Engineer: The target is FliJ, a flagellar protein from Thiomicrorhabdus, and the design is a 72-residue minibinder.

Target sequence: MPNRLQRLHKLIELAEMELDKAGQTFHYMQNKLATEQGQVNSLLDYQADYAQQPISMGAIPAIQLQSRSAFSDKLNHAIIAQQQQVEESEKMVEMAQSAWQEKRANLKALQALYSRIENAENARINRQEQKLMDELSAQKFYQNQLKDR

Starting binder: GMSPDELDDARISMLEDLVAVNQRRSGGENGPDETRAEARAVLRRYPEVIRESDPEDDLFQVIRFVAAPLLR

Folding the sequences together gives this model.
Amino acid sequence: MPNRLQRLHKLIELAEMELDKAGQTFHYMQNKLATEQGQVNSLLDYQADYAQQPISMGAIPAIQLQSRSAFSDKLNHAIIAQQQQVEESEKMVEMAQSAWQEKRANLKALQALYSRIENAENARINRQEQKLMDELSAQKFYQNQLKDR
Amino acid sequence: GMSPDELDDARISMLEDLVAVNQRRSGGENGPDETRAEARAVLRRYPEVIRESDPEDDLFQVIRFVAAPLLR
Repeated sequence: MPNRLQRLHKLIELAEMELDKAGQTFHYMQNKLATEQGQVNSLLDYQADYAQQPISMGAIPAIQLQSRSAFSDKLNHAIIAQQQQVEESEKMVEMAQSAWQEKRANLKALQALYSRIENAENARINRQEQKLMDELSAQKFYQNQLKDR
Repeated sequence: GMSPDELDDARISMLEDLVAVNQRRSGGENGPDETRAEARAVLRRYPEVIRESDPEDDLFQVIRFVAAPLLR
């Protein structure tokens, strides 16, 4: 029958691999979110700059107002779409973080069990050694009592 | 009931079996239906673990976490 410590050691190794994989996924999702947030910020900056441009009072102001309104609508739709992408990626980051935290908790549980079993085994060995030393000391003490008496 | 040591042994065995199911899923050997069937078979093999484990036991929580995605 395999030793419990050997079995737990193998499970711990597998749990370490799963934790590493979950950490890589979490890191990837964080970086993806940061990139997408930057893209939203760039679009918002462009929208603000476009809105501050003066309206030309040249030959056809009504046509310029219609073109600005149509472009502003298209720009606004692009911003909304990118914001929705950010919201989806935020959910993915939360899921990846939760998975990573669960993998970490799983590894800690296995390591704690390993330590508990290891400590119990060492304590058993120490009690057996102390029992033997006590028995040898009692035997020597009894023999010395017979000699003195 | 099982002794605390017997229950721990059963939980370790159950977790080993679930890890093996997950490895066959990840390695592409099994699709979702086969994985779910294998995971259910593991649950049926260890009714004492399910019945007698403290829900807050750390190793039992690991078992639940590993089993849940395999059963979807």

Where is the site?

Analyst: It spans two helical stretches of FliJ, Arg4 to Lys21 and Glu102 to Ile117, where leucines lie among charged and polar residues. Binder helices 1 and 4 face it. All structures and binding changes here come from a predictive model, not from laboratory measurement.

Engineer: Each candidate is compared with the parent sequence, the best design so far. What does P69E do?

Analyst: It is predicted to improve binding. Pro69, on binder helix 4, has no lasting contact with FliJ, whereas Glu69 forms a salt bridge with target Lys103. That new charge pair probably explains the gain, and P69E joins the parent sequence.

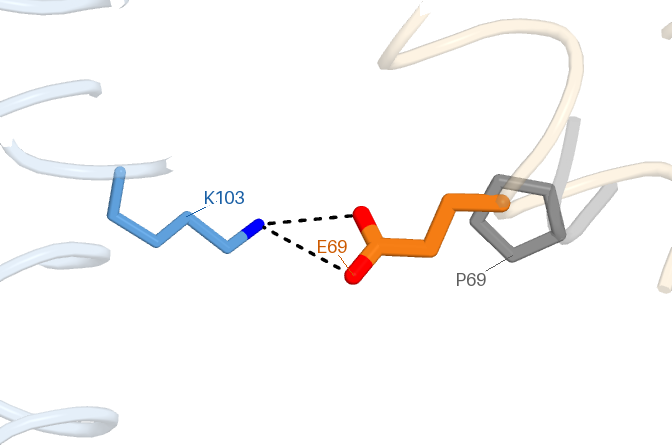
P69E beside target Lys103, with the old side chain gray, the new one orange and target residues blue. Here and below, any dashes link polar atoms that lie close in one sampled model; the description keeps to bonds found in a majority of the models.

Engineer: And D58G, on the same helix?

Analyst: Predicted affinity is about the same. Binder Asp58 rests against target Ala109, while glycine only grazes it, so that contact seems to contribute little. The parent sequence stays as it is.

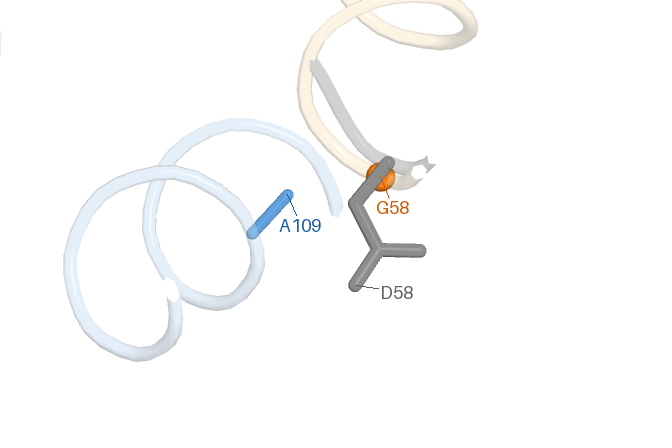
D58G near target Ala109.

Engineer: What about D5E+N22T+S26W, all in helix 1?

Analyst: This candidate is expected to reduce affinity sharply and is dropped. In the parent sequence, Asp5 makes a salt bridge and a backbone hydrogen bond with target Arg4, Asn22 hydrogen-bonds to target Glu18, and Ser26 brushes target Lys21. The mutant cannot be placed reliably on FliJ, so there are no new contacts to explain the loss.

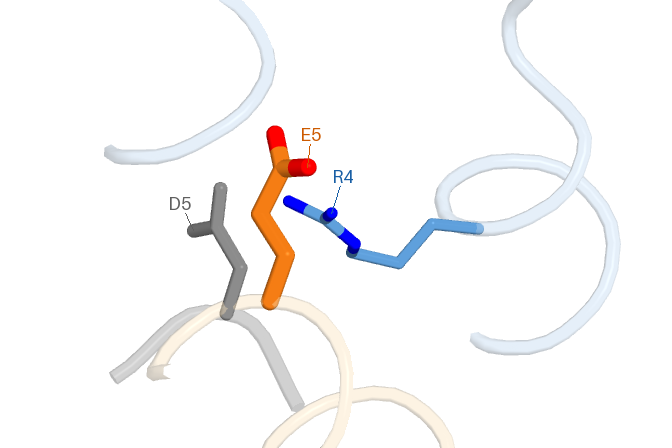
The D5E mutation of this candidate, with target Arg4.

Engineer: How does D5E fare alone?

Analyst: It leaves predicted binding essentially unchanged and is not kept. Binder Glu5 retains the backbone hydrogen bond to target Arg4, though not the salt bridge. The previous loss therefore probably involves N22T, S26W or the combination.

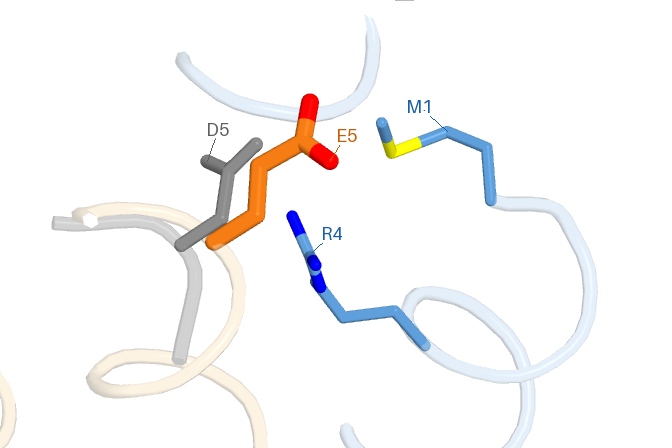
D5E with target Met1 and Arg4.

Engineer: What happens with L43A, in helix 2?

Analyst: No real change in affinity is expected. Neither leucine nor alanine at this binder position keeps in contact with FliJ, and the parent sequence retains Leu43.

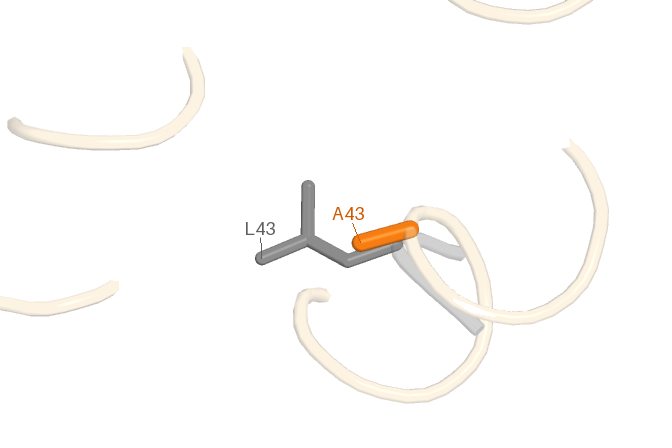
L43A, with no target residue near enough to draw.

Engineer: Back on helix 4, what does F65R do?

Analyst: It is expected to enhance affinity. Binder Phe65 lies against target Glu102 and Asn106. Arginine still packs against Glu102 and makes a hydrogen bond to Asn106. A long side chain tipped with hydrogen-bond donors plausibly suits this polar patch better than an aromatic ring. Binder Glu69 now sits near target Glu18, a possible repulsion, but F65R is carried forward.

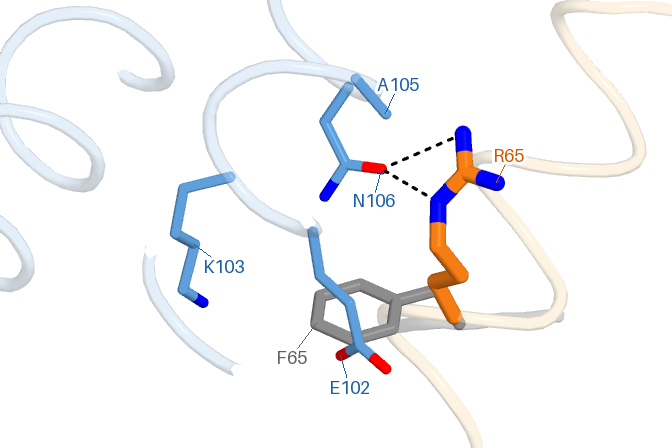
F65R among target Glu102, Lys103, Ala105 and Asn106.

Engineer: And G27A, in helix 1?

Analyst: Modelled binding holds steady. Alanine generally favors a helix more than glycine does, but neither engages the target from here, and the mutation is left out.

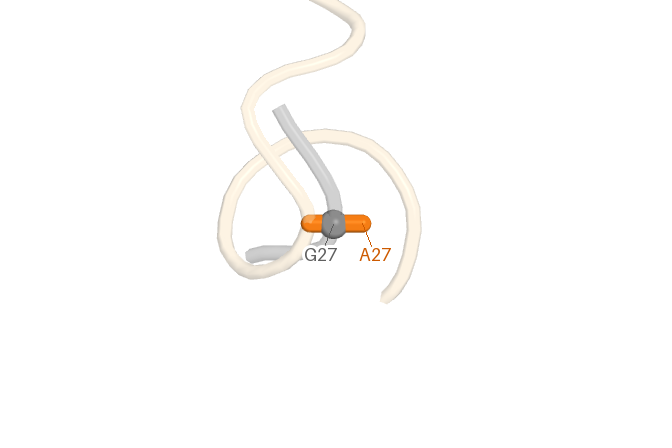
G27A, with no target residue close enough to show.

Engineer: How about D58P?

Analyst: Affinity is predicted to stay level. In this parent sequence Asp58 only skims target Ala109, and proline does the same. The position appears not to need its charge, though Asp58 remains in place.

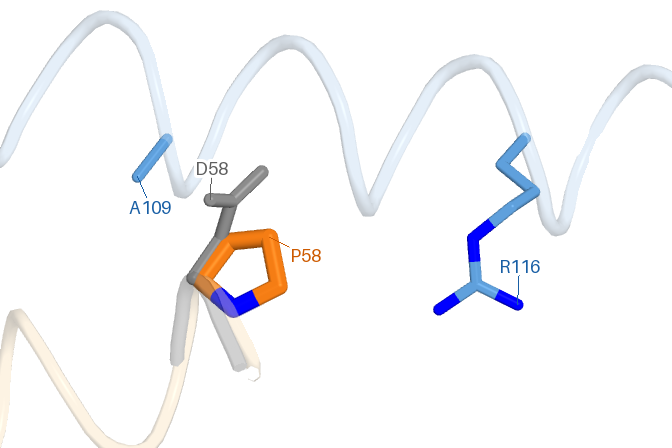
D58P near target Ala109 and Arg116.

Engineer: What does I12E do, in helix 1?

Analyst: It is predicted to impair binding severely. Binder Ile12 nestles against target Arg4, Arg7 and Leu8, and with glutamate no dependable bound arrangement emerges. Two arginines might seem to invite an acid, but isoleucine probably uses their hydrocarbon stems, together with the leucine, as a nonpolar seat. Burying a charge there would be costly. Ile12 stays.

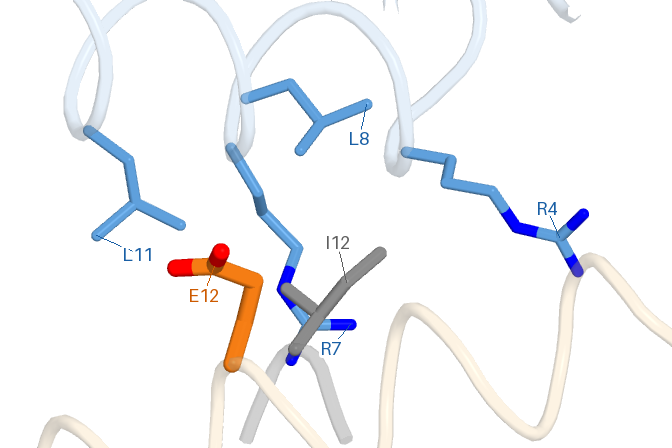
I12E laid onto the parent sequence's pose, with target Arg4, Arg7, Leu8 and Leu11.

Engineer: And its neighbor, S13Q?

Analyst: Expected affinity hardly moves. Serine and glutamine both hydrogen-bond to target Arg7, so either polar side chain seems to serve. Binder Asp58 also settles against target Ala109, without evident benefit. The mutation is not adopted.

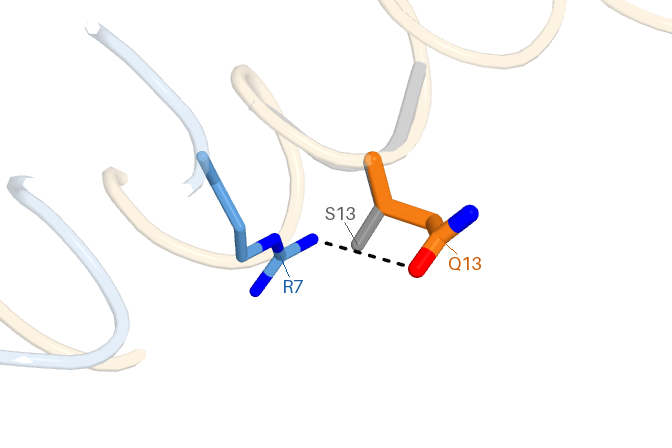
S13Q beside target Arg7.

Engineer: What comes of D8L+N30L+D58G?

Analyst: Together they are predicted to improve binding, and all three enter the parent sequence. On binder helix 1, Asp8 scarcely reaches target Arg4, but Leu8 packs against both Arg4 and Leu113, bridging the two target stretches. Binder loop position 30 has no stable contact before or after, and position 58 still only grazes target Ala109. Added nonpolar packing by Leu8 is the likeliest explanation, especially as D58G was neutral earlier, but no candidate isolates D8L.

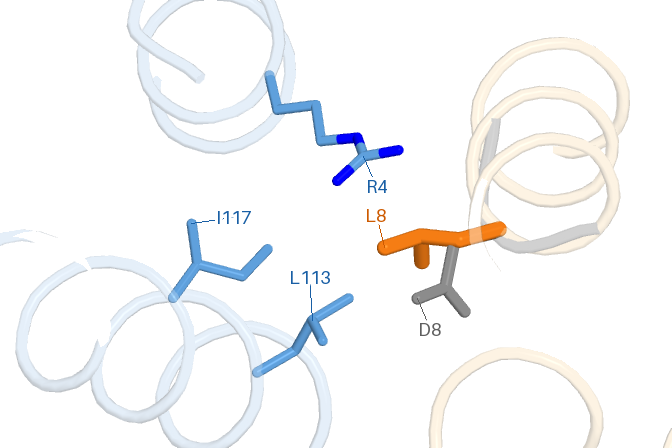
D8L with target Arg4, Leu113 and Ile117.

Engineer: What about N22R+P47A+L71M?

Analyst: Binding is predicted to be much the same, so none is retained. Binder Asn22 hydrogen-bonds to target Glu18. Arg22 packs against that glutamate and forms a salt bridge with it, but also approaches the positive target Lys103, so attraction and repulsion may cancel. Binder positions 47, in helix 3, and 71, in helix 4, stay out of steady contact.

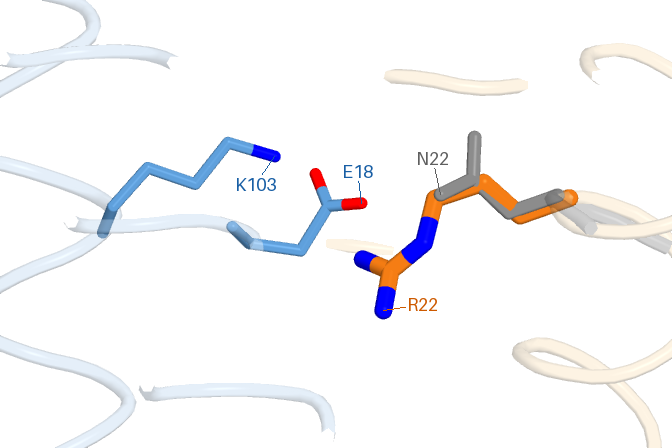
N22R with target Glu18 and Lys103.

Engineer: How does L15Y+G58S+V62I compare?

Analyst: It is expected to reduce affinity and is set aside. Binder Leu15 packs against target Leu11, and Val62 against target Asn106. Their larger replacements keep those partners, and both reach target Leu110, while binder Ser58 lightly touches target Ala109 and Arg116. Elsewhere, binder Arg65 gains a salt bridge to target Glu102 and binder Glu69 is no longer close to target Glu18, but binder Asp5 loses its packing and backbone hydrogen bond with target Arg4. Extra bulk in the middle may shift the binder and loosen that end, although no single mutation can be blamed.

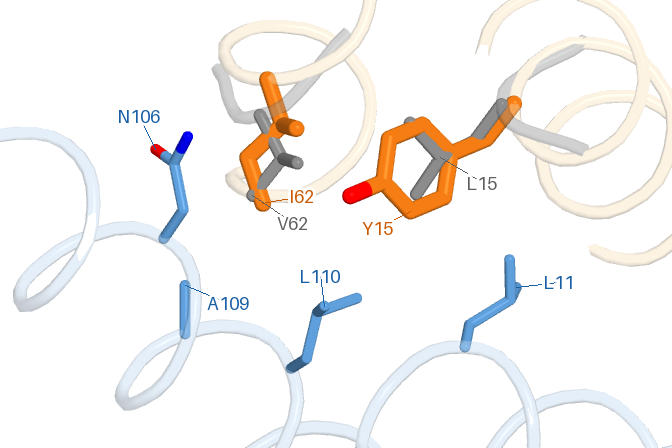
V62I and L15Y with target Leu11, Asn106, Ala109 and Leu110.

Engineer: And S3T+D5E+G58P?

Analyst: The prediction is for similar affinity. Binder loop position 3 has no firm contact either way, and Pro58 skims target Ala109 as glycine does. Binder Glu5 keeps the backbone hydrogen bond and salt bridge to target Arg4 but loses the packing, while binder Val19 gains packing against target Leu14. These small exchanges seem to balance, and the parent sequence stands.

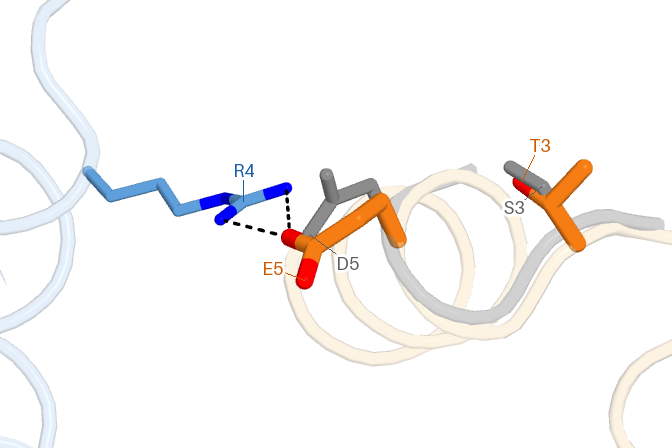
D5E and S3T near target Arg4.

Engineer: What does V19A do, in helix 1?

Analyst: It has little effect on computed binding and is not taken up. Valine and alanine both make only glancing contact with target Leu11 and Leu14, which suggests a peripheral position. Binder Leu15 picks up packing against target Leu110, with no apparent advantage.

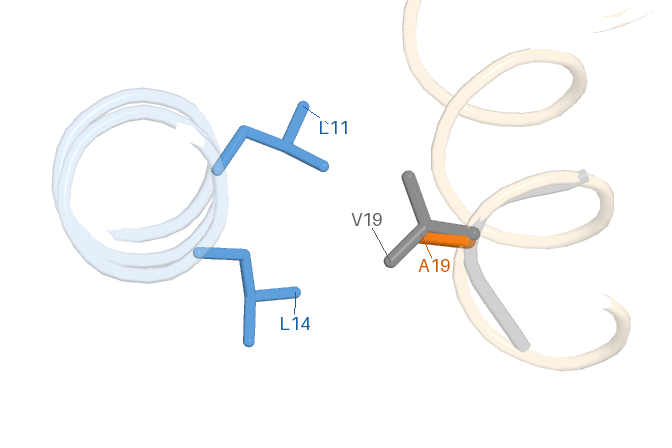
V19A near target Leu11 and Leu14.

Engineer: And R72A, at the binder's C-terminus?

Analyst: Affinity is expected to remain comparable. Neither side chain holds a contact with FliJ from this tail position, so Arg72 stays.

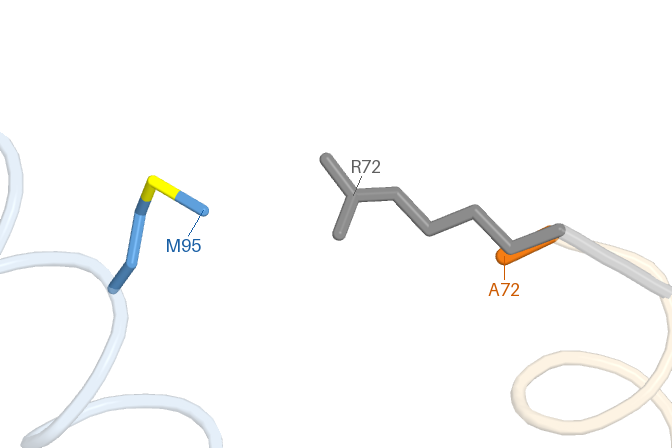
R72A with target Met95.

Engineer: Which design comes out best overall?

Analyst: The one carrying D8L+N30L+D58G+F65R+P69E. It is predicted to bind far better than the starting design, and its interface is modelled with confidence.

Its sequence: GMSPDELLDARISMLEDLVAVNQRRSGGELGPDETRAEARAVLRRYPEVIRESDPEDGLFQVIRRVAAELLR

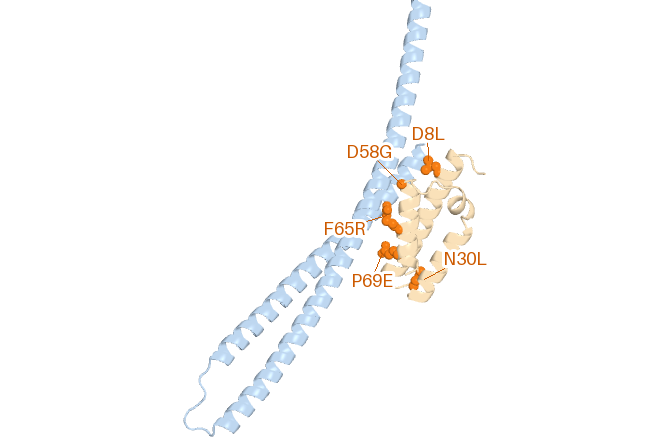
The whole final complex, with FliJ pale blue, the binder pale orange and side chains that differ from the start as orange spheres.

Engineer: So what does this target want from a binder?

Analyst: The predictions favor a nonpolar center with polar partners around it. In the center, binder Ile12 meets target Arg7 and Leu8, Leu15 meets target Leu11, Leu8 and Leu59 cover target Leu113, and Val62 rests on target Asn106. Around it, the binder's acidic Asp5 and Asp9 pair with target Arg4, Glu16 and a polar residue at 13 engage target Arg7, and Asn22 hydrogen-bonds to target Glu18. The clearest individual preferences are on binder helix 4: arginine at 65, facing target Glu102 and Asn106, and glutamate at 69, facing target Lys103.

Binder position 58 tolerates several side chains, and single mutations away from the interface change little. The predictions argue against an acid at binder position 12 and, less specifically, against the combinations that enlarge 15 and 62 or put threonine at 22 with tryptophan at 26.